# A nanobody against a ThuA-like domain

An asparagine, set between two aspartates in a loop, marks this site on a ThuA-like domain-containing protein from Chloroflexota. Tryptophans and charged residues lie nearby.

Target sequence: MFLRDGMEWPNGHDANPEVWMQPHQEESIEQFVLDGGSFLVMHNSIWRYPWNGAYRRTTAGYFQDHPPFQHFRVDITDPQHPIAAGVESYEIEDEQHFIWFDNDRVDLFAVSQGDDGRQSASGFSHEYGKGRVVYLANGHRLSVLMQPPVQKLITNAVNWLLRK

Starting nanobody (VHH): QVQLQESGGGLVQAGGSLRLSCAASGSIFSRLILGWYRQAPGKLRELVAAITPQGTTGYADSVKGRFTISRDNAKNTVYLQMNSLKAEDTAVYYCNAVLLSSTRVPIYWGQGTQVTVSS

The predicted pose of the binder on its target:
């Protein structure tokens, strides 16, 4: 299942955007995954949901910040990970998202590195109950989503999520 | 190779304060994302607080405003200042570190230190 963009920007990008899910909607997503559902989280869909809430538990991550749209590198840190299959480290122009992630629960396979040396998680997976979750950081614009390594990661992620 | 050693746990009255320390071996401390996790009996381990190499912090909602994570790169030490302690803060607290690198993401854990909050 693909989650829509999880943010609302009623006051522009310089404002604190509101979350759109209520706690019971977060719990419905959590239960779906716990029962064996597949969940792909892309880019800003991970957002800043409540730290002890159901969505935060399900995604295993939390959005901190990003610099302006910039050039950076994404390094494949676990080439044996099925989602990383056939993907080499790549350079890209995108928003570099800085993400807290639950490093005791996830299998991290990609790390971003900015030209200023700042790094973040760029791709991870985990099993949650009977279900599966993937986070992929790239994709602020369609032009980013059309880049061959990003498309390969998305294809591999969907296949892994569907147990193919 | 990084080894992590927690200290500063113990018994404390509700409303009191405690400071946990975690000393790290090795030369890569300033590059680590550092965190404190806790696990109460019969519960899953949970992230309490984390700090990046750049000093950006994050907190669980249950401790925000009461706990402060900090790092001292000169001493290779991360701290958790715990104020206004409650009975539900009783847990084993674990120091955690992760290195983001271009080829690996090693994760390190301490052995844990007990914090007990009495009423």
């Amino acid at each position: 299942m693909f989650l829509r963009d999880g943010m609302e920007w009623p006051n522009g990008h310089d404002a604190n955007p509101e979350v759109w899910m209520q706690p019971h909607q977060e719990e419905s997503i959590e239960q779906f995954v716990l029962d064996g559902g597949s969940f792909l989280v892309m880019h800003n869909s991970i957002w800043r949901y409540p730290w002890n809430g159901a969505y935060r538990r399900t995604t295993a991550g939390y959005f901190q910040d990003h610099p302006p749209f910039q050039h950076f590198r994404v390094d494949i840190t676990d080439p044996q990970h099925p989602i990383a299959a056939g993907v080499e480290s790549y350079e890209i122009e995108d928003e570099q998202h800085f993400i807290w992630f639950d490093n005791d629960r996830v299998d991290l396979f990609a790390v971003s590195q900015g030209d200023d040396g700042r790094q973040s998680a760029s791709g991870f997976s985990h099993e949650y109950g009977k279900g599966r979750v993937v986070y992929l950081a790239n994709g602020h614009r369609l032009s980013v989503l059309m880049q061959p390594p990003v498309q390969k990661l998305i294809t591999n992620a969907v296949n892994w999520l569907l147990r193919k | 190779q990084v080894q992590l050693q927690e200290s500063g746990g113990g018994l404390v009255q509700a409303g009191g304060s405690l400071r946990l320390s975690c000393a790290a071996s090795g030369s890569i401390f300033s590059r680590l994302i550092l965190g404190w996790y806790r696990q109460a009996p019969g519960k899953l381990r949970e992230l309490v607080a984390a700090i990046t190499p750049q000093g950006t912090t994050g907190y669980a909602d249950s401790v925000k405003g009461r706990f402060t994570i900090s790092r001292d790169n000169a001493k290779n030490t991360v701290y958790l200042q715990m104020n206004s302690l409650k009975a539900e803060d009783t847990a084993v607290y674990y120091c955690n570190a992760v290195l983001l690198s271009s080829t690996r993401v090693p994760i390190y854990w301490g052995q844990g230190t007990q914090v007990t909050v009495s009423s």

Every structure and effect on binding described here came from computation, not experiment. Residues are numbered sequentially along each chain, not by an antibody scheme. All mutations were in the binder, and each candidate was built on the running best and compared with it.

## CDR3 and the target's Asn103 and Asp75

The candidate p.Val98Leu+p.Ser101Gly gave a large loss in predicted affinity. Binder Val98 had rested against target Asn103, while Ser101 only grazed target Thr77, Val111 and Gln119. The candidate could not be placed reliably on the target. Extra bulk or a floppier loop might have been responsible, and the starting design was kept.

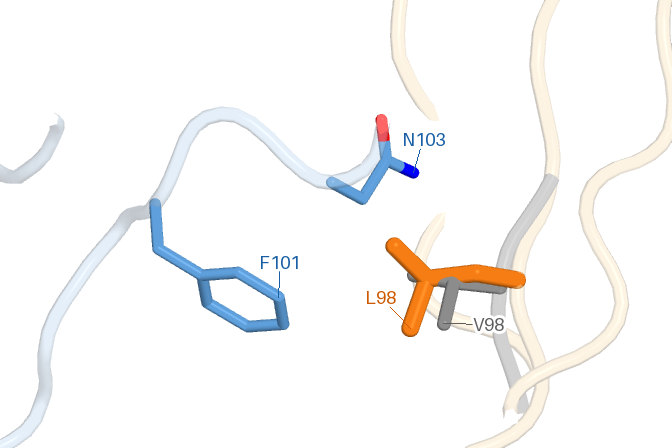
The mutation p.Val98Leu beside target Phe101 and Asn103, with the old side chain gray, the new one orange and target residues blue. In every panel, a dashed line is a polar contact in that particular model; the text follows the consensus of the predictions, so the two can differ.

With p.Ser102Arg+p.Ile107Pro, the binder likely ranked far above the running best. Binder Ser102 had simply touched target Asp75; arginine added a salt bridge to it, despite the like charge of target Arg73 nearby. Pro107 kept isoleucine's contact with target Asn103 and may have stiffened CDR3. Framework Tyr37, Leu47 and Ser62 gained hydrogen bonds, while binder Val105 left the target. Neither mutation could be credited alone, and both were carried forward.

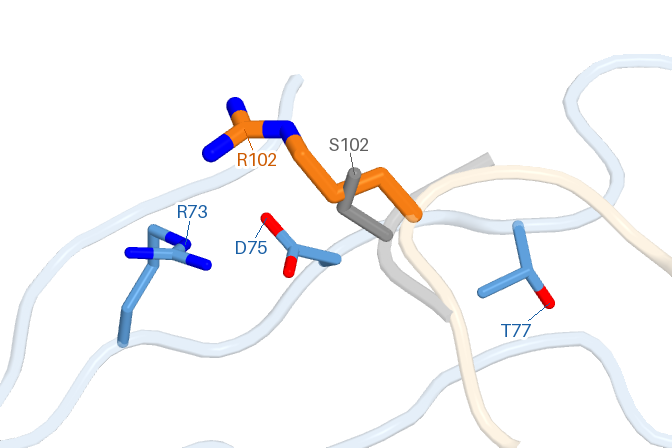
The mutation p.Ser102Arg with target Arg73, Asp75 and Thr77.

The computed change in binding for p.Asn96Asp+p.Leu100Ser was a large decrease. Binder Asn96 had hydrogen-bonded to target Asn103, and Leu100 had nestled among target Phe101, Val111, Gln119 and Ser120. No dependable binding mode emerged. Serine probably left that patch underfilled, and aspartate may have been unwelcome near an acidic loop.

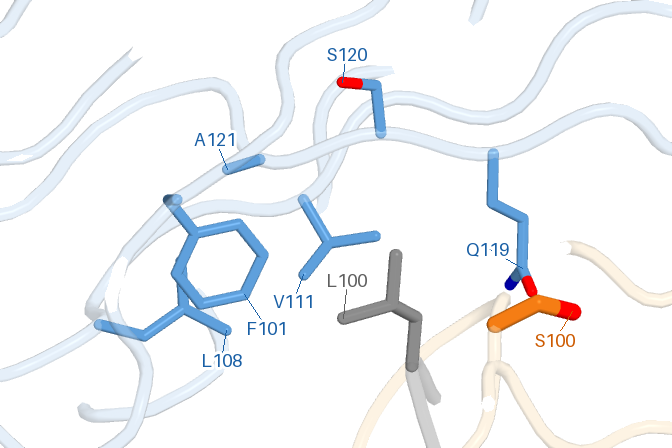
The mutation p.Leu100Ser, overlaid on the earlier pose, among target Phe101, Leu108, Val111, Gln119, Ser120 and Ala121.

The pair p.Ala50Phe+p.Arg102Lys led to a steep drop in predicted affinity. Binder Phe50 kept alanine's contact with target Trp100 and reached Gln64, but binder Thr52 lost its hold on that tryptophan. Lys102 stayed close to target Arg73 while forming no salt bridge with Asp75. Crowding by the ring or the missing ion pair could explain the result.

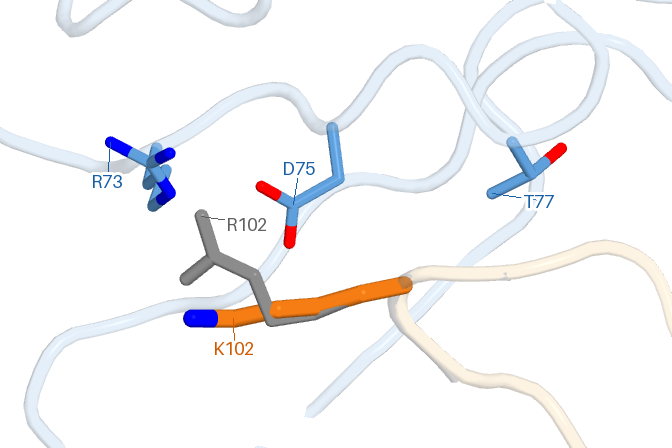
The mutation p.Arg102Lys with target Arg73, Asp75 and Thr77.

With p.Pro107Gln, the binder was expected to fall far below the running best. Glutamine still touched target Asn103 and added a hydrogen bond to its backbone. However, framework Asp61 and Ser62 lost hydrogen bonds to target Trp51 and Asn52, and Tyr37 lost contact with target Asp104. Proline's rigidity had perhaps helped seat the whole nanobody, outweighing a local bond.

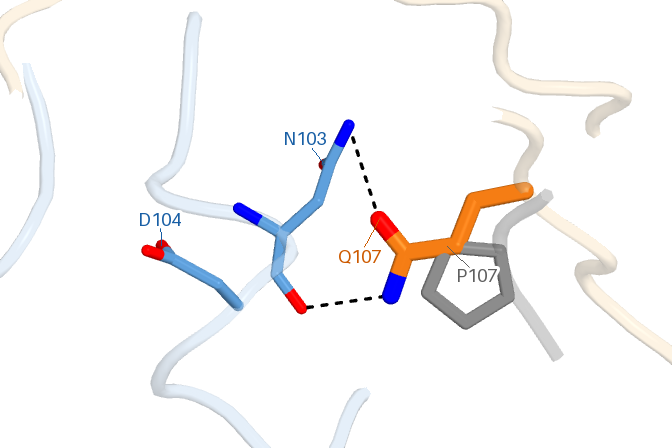
The mutation p.Pro107Gln beside target Asn103 and Asp104.

## The CDR3 tip and the target's aspartates

For p.Arg102Trp+p.Thr103Lys, modelled binding decreased sharply. Tryptophan could not reproduce the salt bridge from binder Arg102 to target Asp75, and lysine replaced a threonine that only brushed target Thr77. The model found no convincing placement, so the new contacts were unknown.

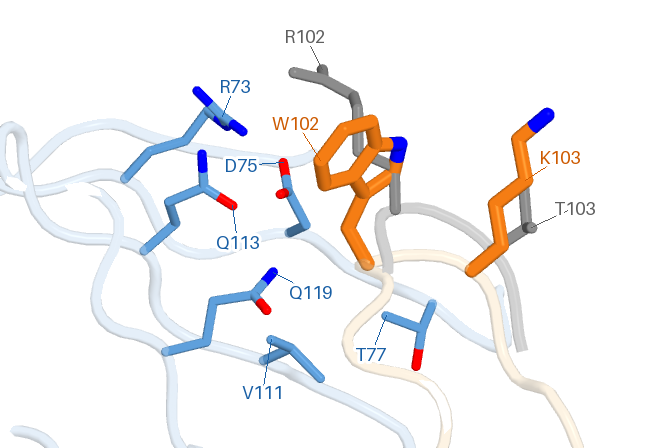
The mutations p.Arg102Trp+p.Thr103Lys, overlaid on the earlier pose, near target Arg73, Asp75, Thr77, Val111, Gln113 and Gln119.

The candidate p.Ile51Arg+p.Arg102Tyr brought a large predicted loss of affinity. Binder Ile51 had scarcely met target Trp100, but this position usually faces a nanobody's core, where arginine fits poorly. Tyr102 removed the charge that paired with target Asp75. Either could explain why no reliable complex emerged.

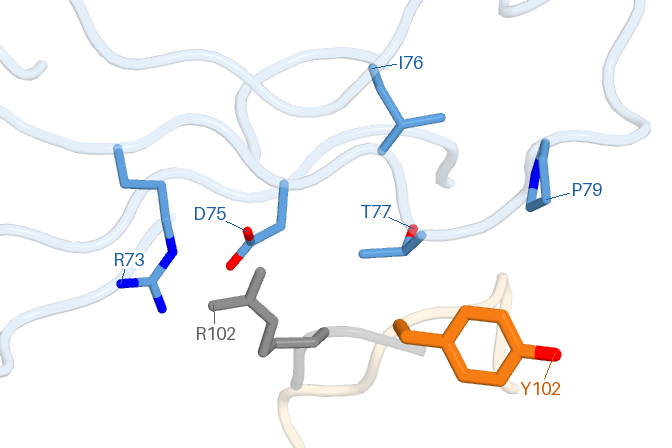
The mutation p.Arg102Tyr, overlaid on the earlier pose, near target Arg73, Asp75, Ile76, Thr77 and Pro79.

With p.Arg102Gly+p.Arg104Tyr, the binder likely ranked far below the running best. Binder Arg104 had made a backbone hydrogen bond with target Thr77 and a salt bridge with Asp78. Together, the mutations stripped both positive charges from a tip facing aspartates, a plausible reason why the docking became uncertain.

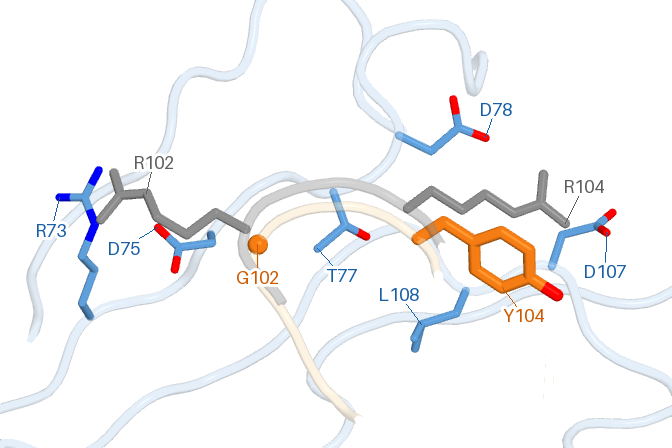
The mutations p.Arg102Gly+p.Arg104Tyr near target Arg73, Asp75, Thr77, Asp78, Asp107 and Leu108.

## Around the target's Trp100 and Phe101

The computed effect of p.Val98Leu alone was an increase in binding. Valine had touched only target Asn103; the longer leucine also reached target Phe101, a suitable nonpolar partner, and framework Arg45 gained contact with target Asp104. The mutation was carried forward. This cast suspicion on p.Ser101Gly in the first candidate, although the background had since changed.

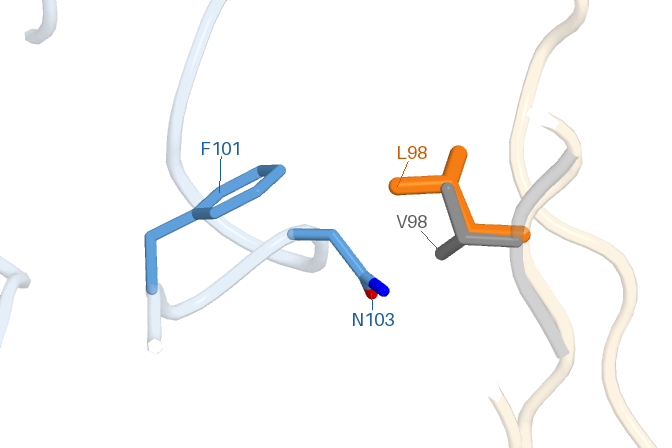
The mutation p.Val98Leu with target Phe101 and Asn103.

The pair p.Gln54Glu+p.Asn96Gln produced a large loss in predicted affinity. Binder Gln54 had lain against target Arg118, so glutamate looked complementary, yet no trustworthy placement resulted. Lengthening binder Asn96 may have spoiled its hydrogen bond to target Asn103, but the two effects could not be separated.

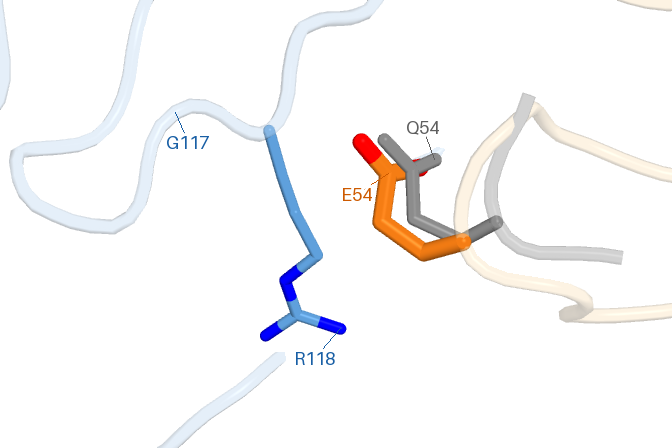
The mutation p.Gln54Glu beside target Gly117 and Arg118.

With p.Thr56Lys, the binder was predicted to rank well below the running best. Threonine had only skimmed target Gln64 and Trp100. Lysine formed a salt bridge with target Asp65, and binder Arg104 gained another with Asp107. Meanwhile, framework Tyr37 lost its hydrogen bonds to target Asn103, and Arg45 left target Asp104. The new ion pairs apparently came at the expense of more valuable contacts.

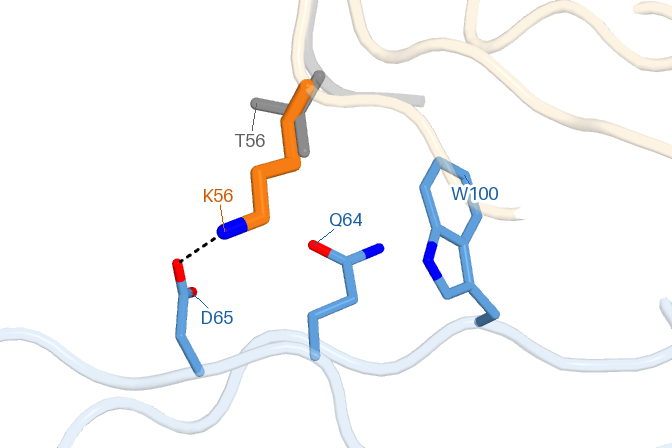
The mutation p.Thr56Lys near target Gln64, Asp65 and Trp100.

## Along the target's Thr77 and back to Asn103

For p.Thr103Leu+p.Pro107Leu, the calculated change in binding was a large decrease. Binder Thr103 had made little contact with target Thr77, while Pro107 had leaned on target Asn103. The complex could not be modelled with confidence. As with glutamine at 107, losing proline's constraint was a possible cause, though Leu103 may have contributed.

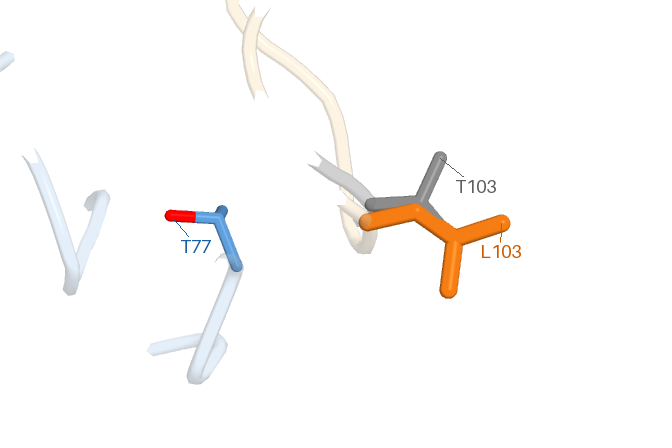
The mutation p.Thr103Leu beside target Thr77.

The candidate p.Thr52Asn+p.Arg104Lys gave a gain in predicted affinity. Binder Asn52 touched target Trp100 as threonine had. Lys104 retained the backbone hydrogen bond with target Thr77 and formed salt bridges with both Asp78 and Asp107, which arginine lacked in the model of the running best. That pairing may have helped, though neither mutation was tested alone. Both were carried forward.

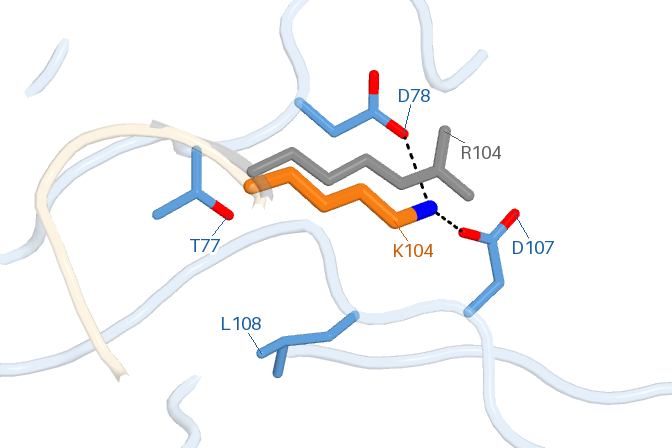
The mutation p.Arg104Lys with target Thr77, Asp78, Asp107 and Leu108.

With p.Leu98Val+p.Lys104Asn, the binder likely ranked below the running best. Binder Val98 no longer reached target Phe101, and framework Arg45 lost target Asp104. Neutral Asn104 kept the backbone bond to target Thr77 but gave up both salt bridges. Either loss could have mattered.

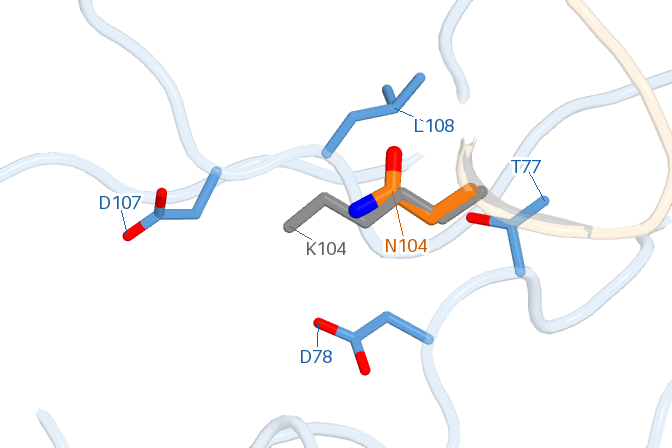
The mutation p.Lys104Asn with target Thr77, Asp78, Asp107 and Leu108.

The modelled effect of p.Tyr59Val+p.Leu98Asn was a large decrease in binding. Binder position 59 only grazed target Trp51 before and after, and Asn98 still touched target Phe101 and Asn103, so direct contacts explained little. A polar amide may have suited the aromatic ring poorly, and framework Tyr37 and Ser62 also lost hydrogen bonds.

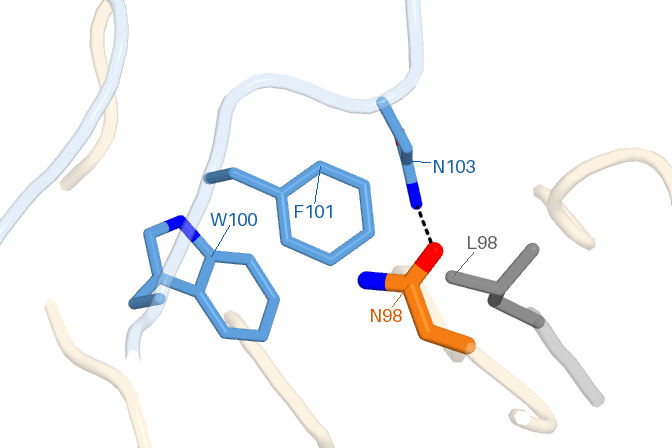
The mutation p.Leu98Asn near target Trp100, Phe101 and Asn103.

## The whole interface

The best design carried p.Thr52Asn+p.Val98Leu+p.Ser102Arg+p.Arg104Lys+p.Ile107Pro. It was predicted to bind far better than the start, with a confidently modelled interface.

Final sequence: QVQLQESGGGLVQAGGSLRLSCAASGSIFSRLILGWYRQAPGKLRELVAAINPQGTTGYADSVKGRFTISRDNAKNTVYLQMNSLKAEDTAVYYCNALLLSRTKVPPYWGQGTQVTVSS

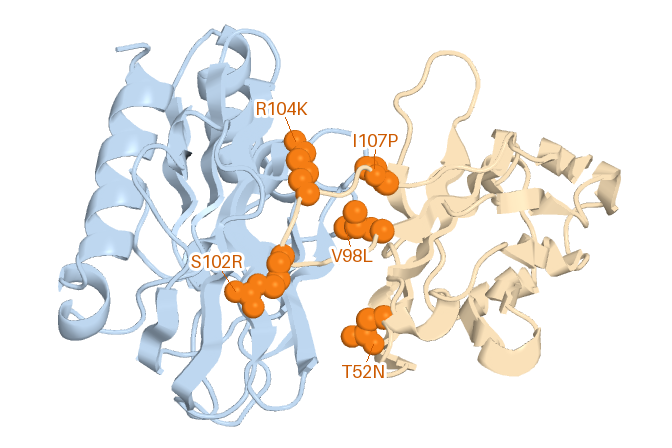
The final complex, with the target pale blue, the binder pale orange and side chains that differ from the start as orange spheres.

The predictions favored a binder gripping target Asn103 with hydrogen bonds from Tyr37 and Asn96 and with proline at 107. They favored leucines at binder 98 and 100, against target Phe101 and Val111 respectively, arginine at 102 for target Asp75, and lysine at 104 for target Asp78 and Asp107. Small binder residues at 50 and 52 lay against target Trp100. The framework also carried the interface, with Leu47, Asp61 and Ser62 holding target Trp51 and Asn52, and Arg45 and Trp109 meeting target Asp104.

The predictions disfavored candidates that removed the CDR3 tip's positive charges, replaced Pro107 or Asn96, or put polar residues in place of those leucines, although most such evidence came from paired mutations. They also argued against adding a hydrogen bond or salt bridge at the cost of the framework's contacts.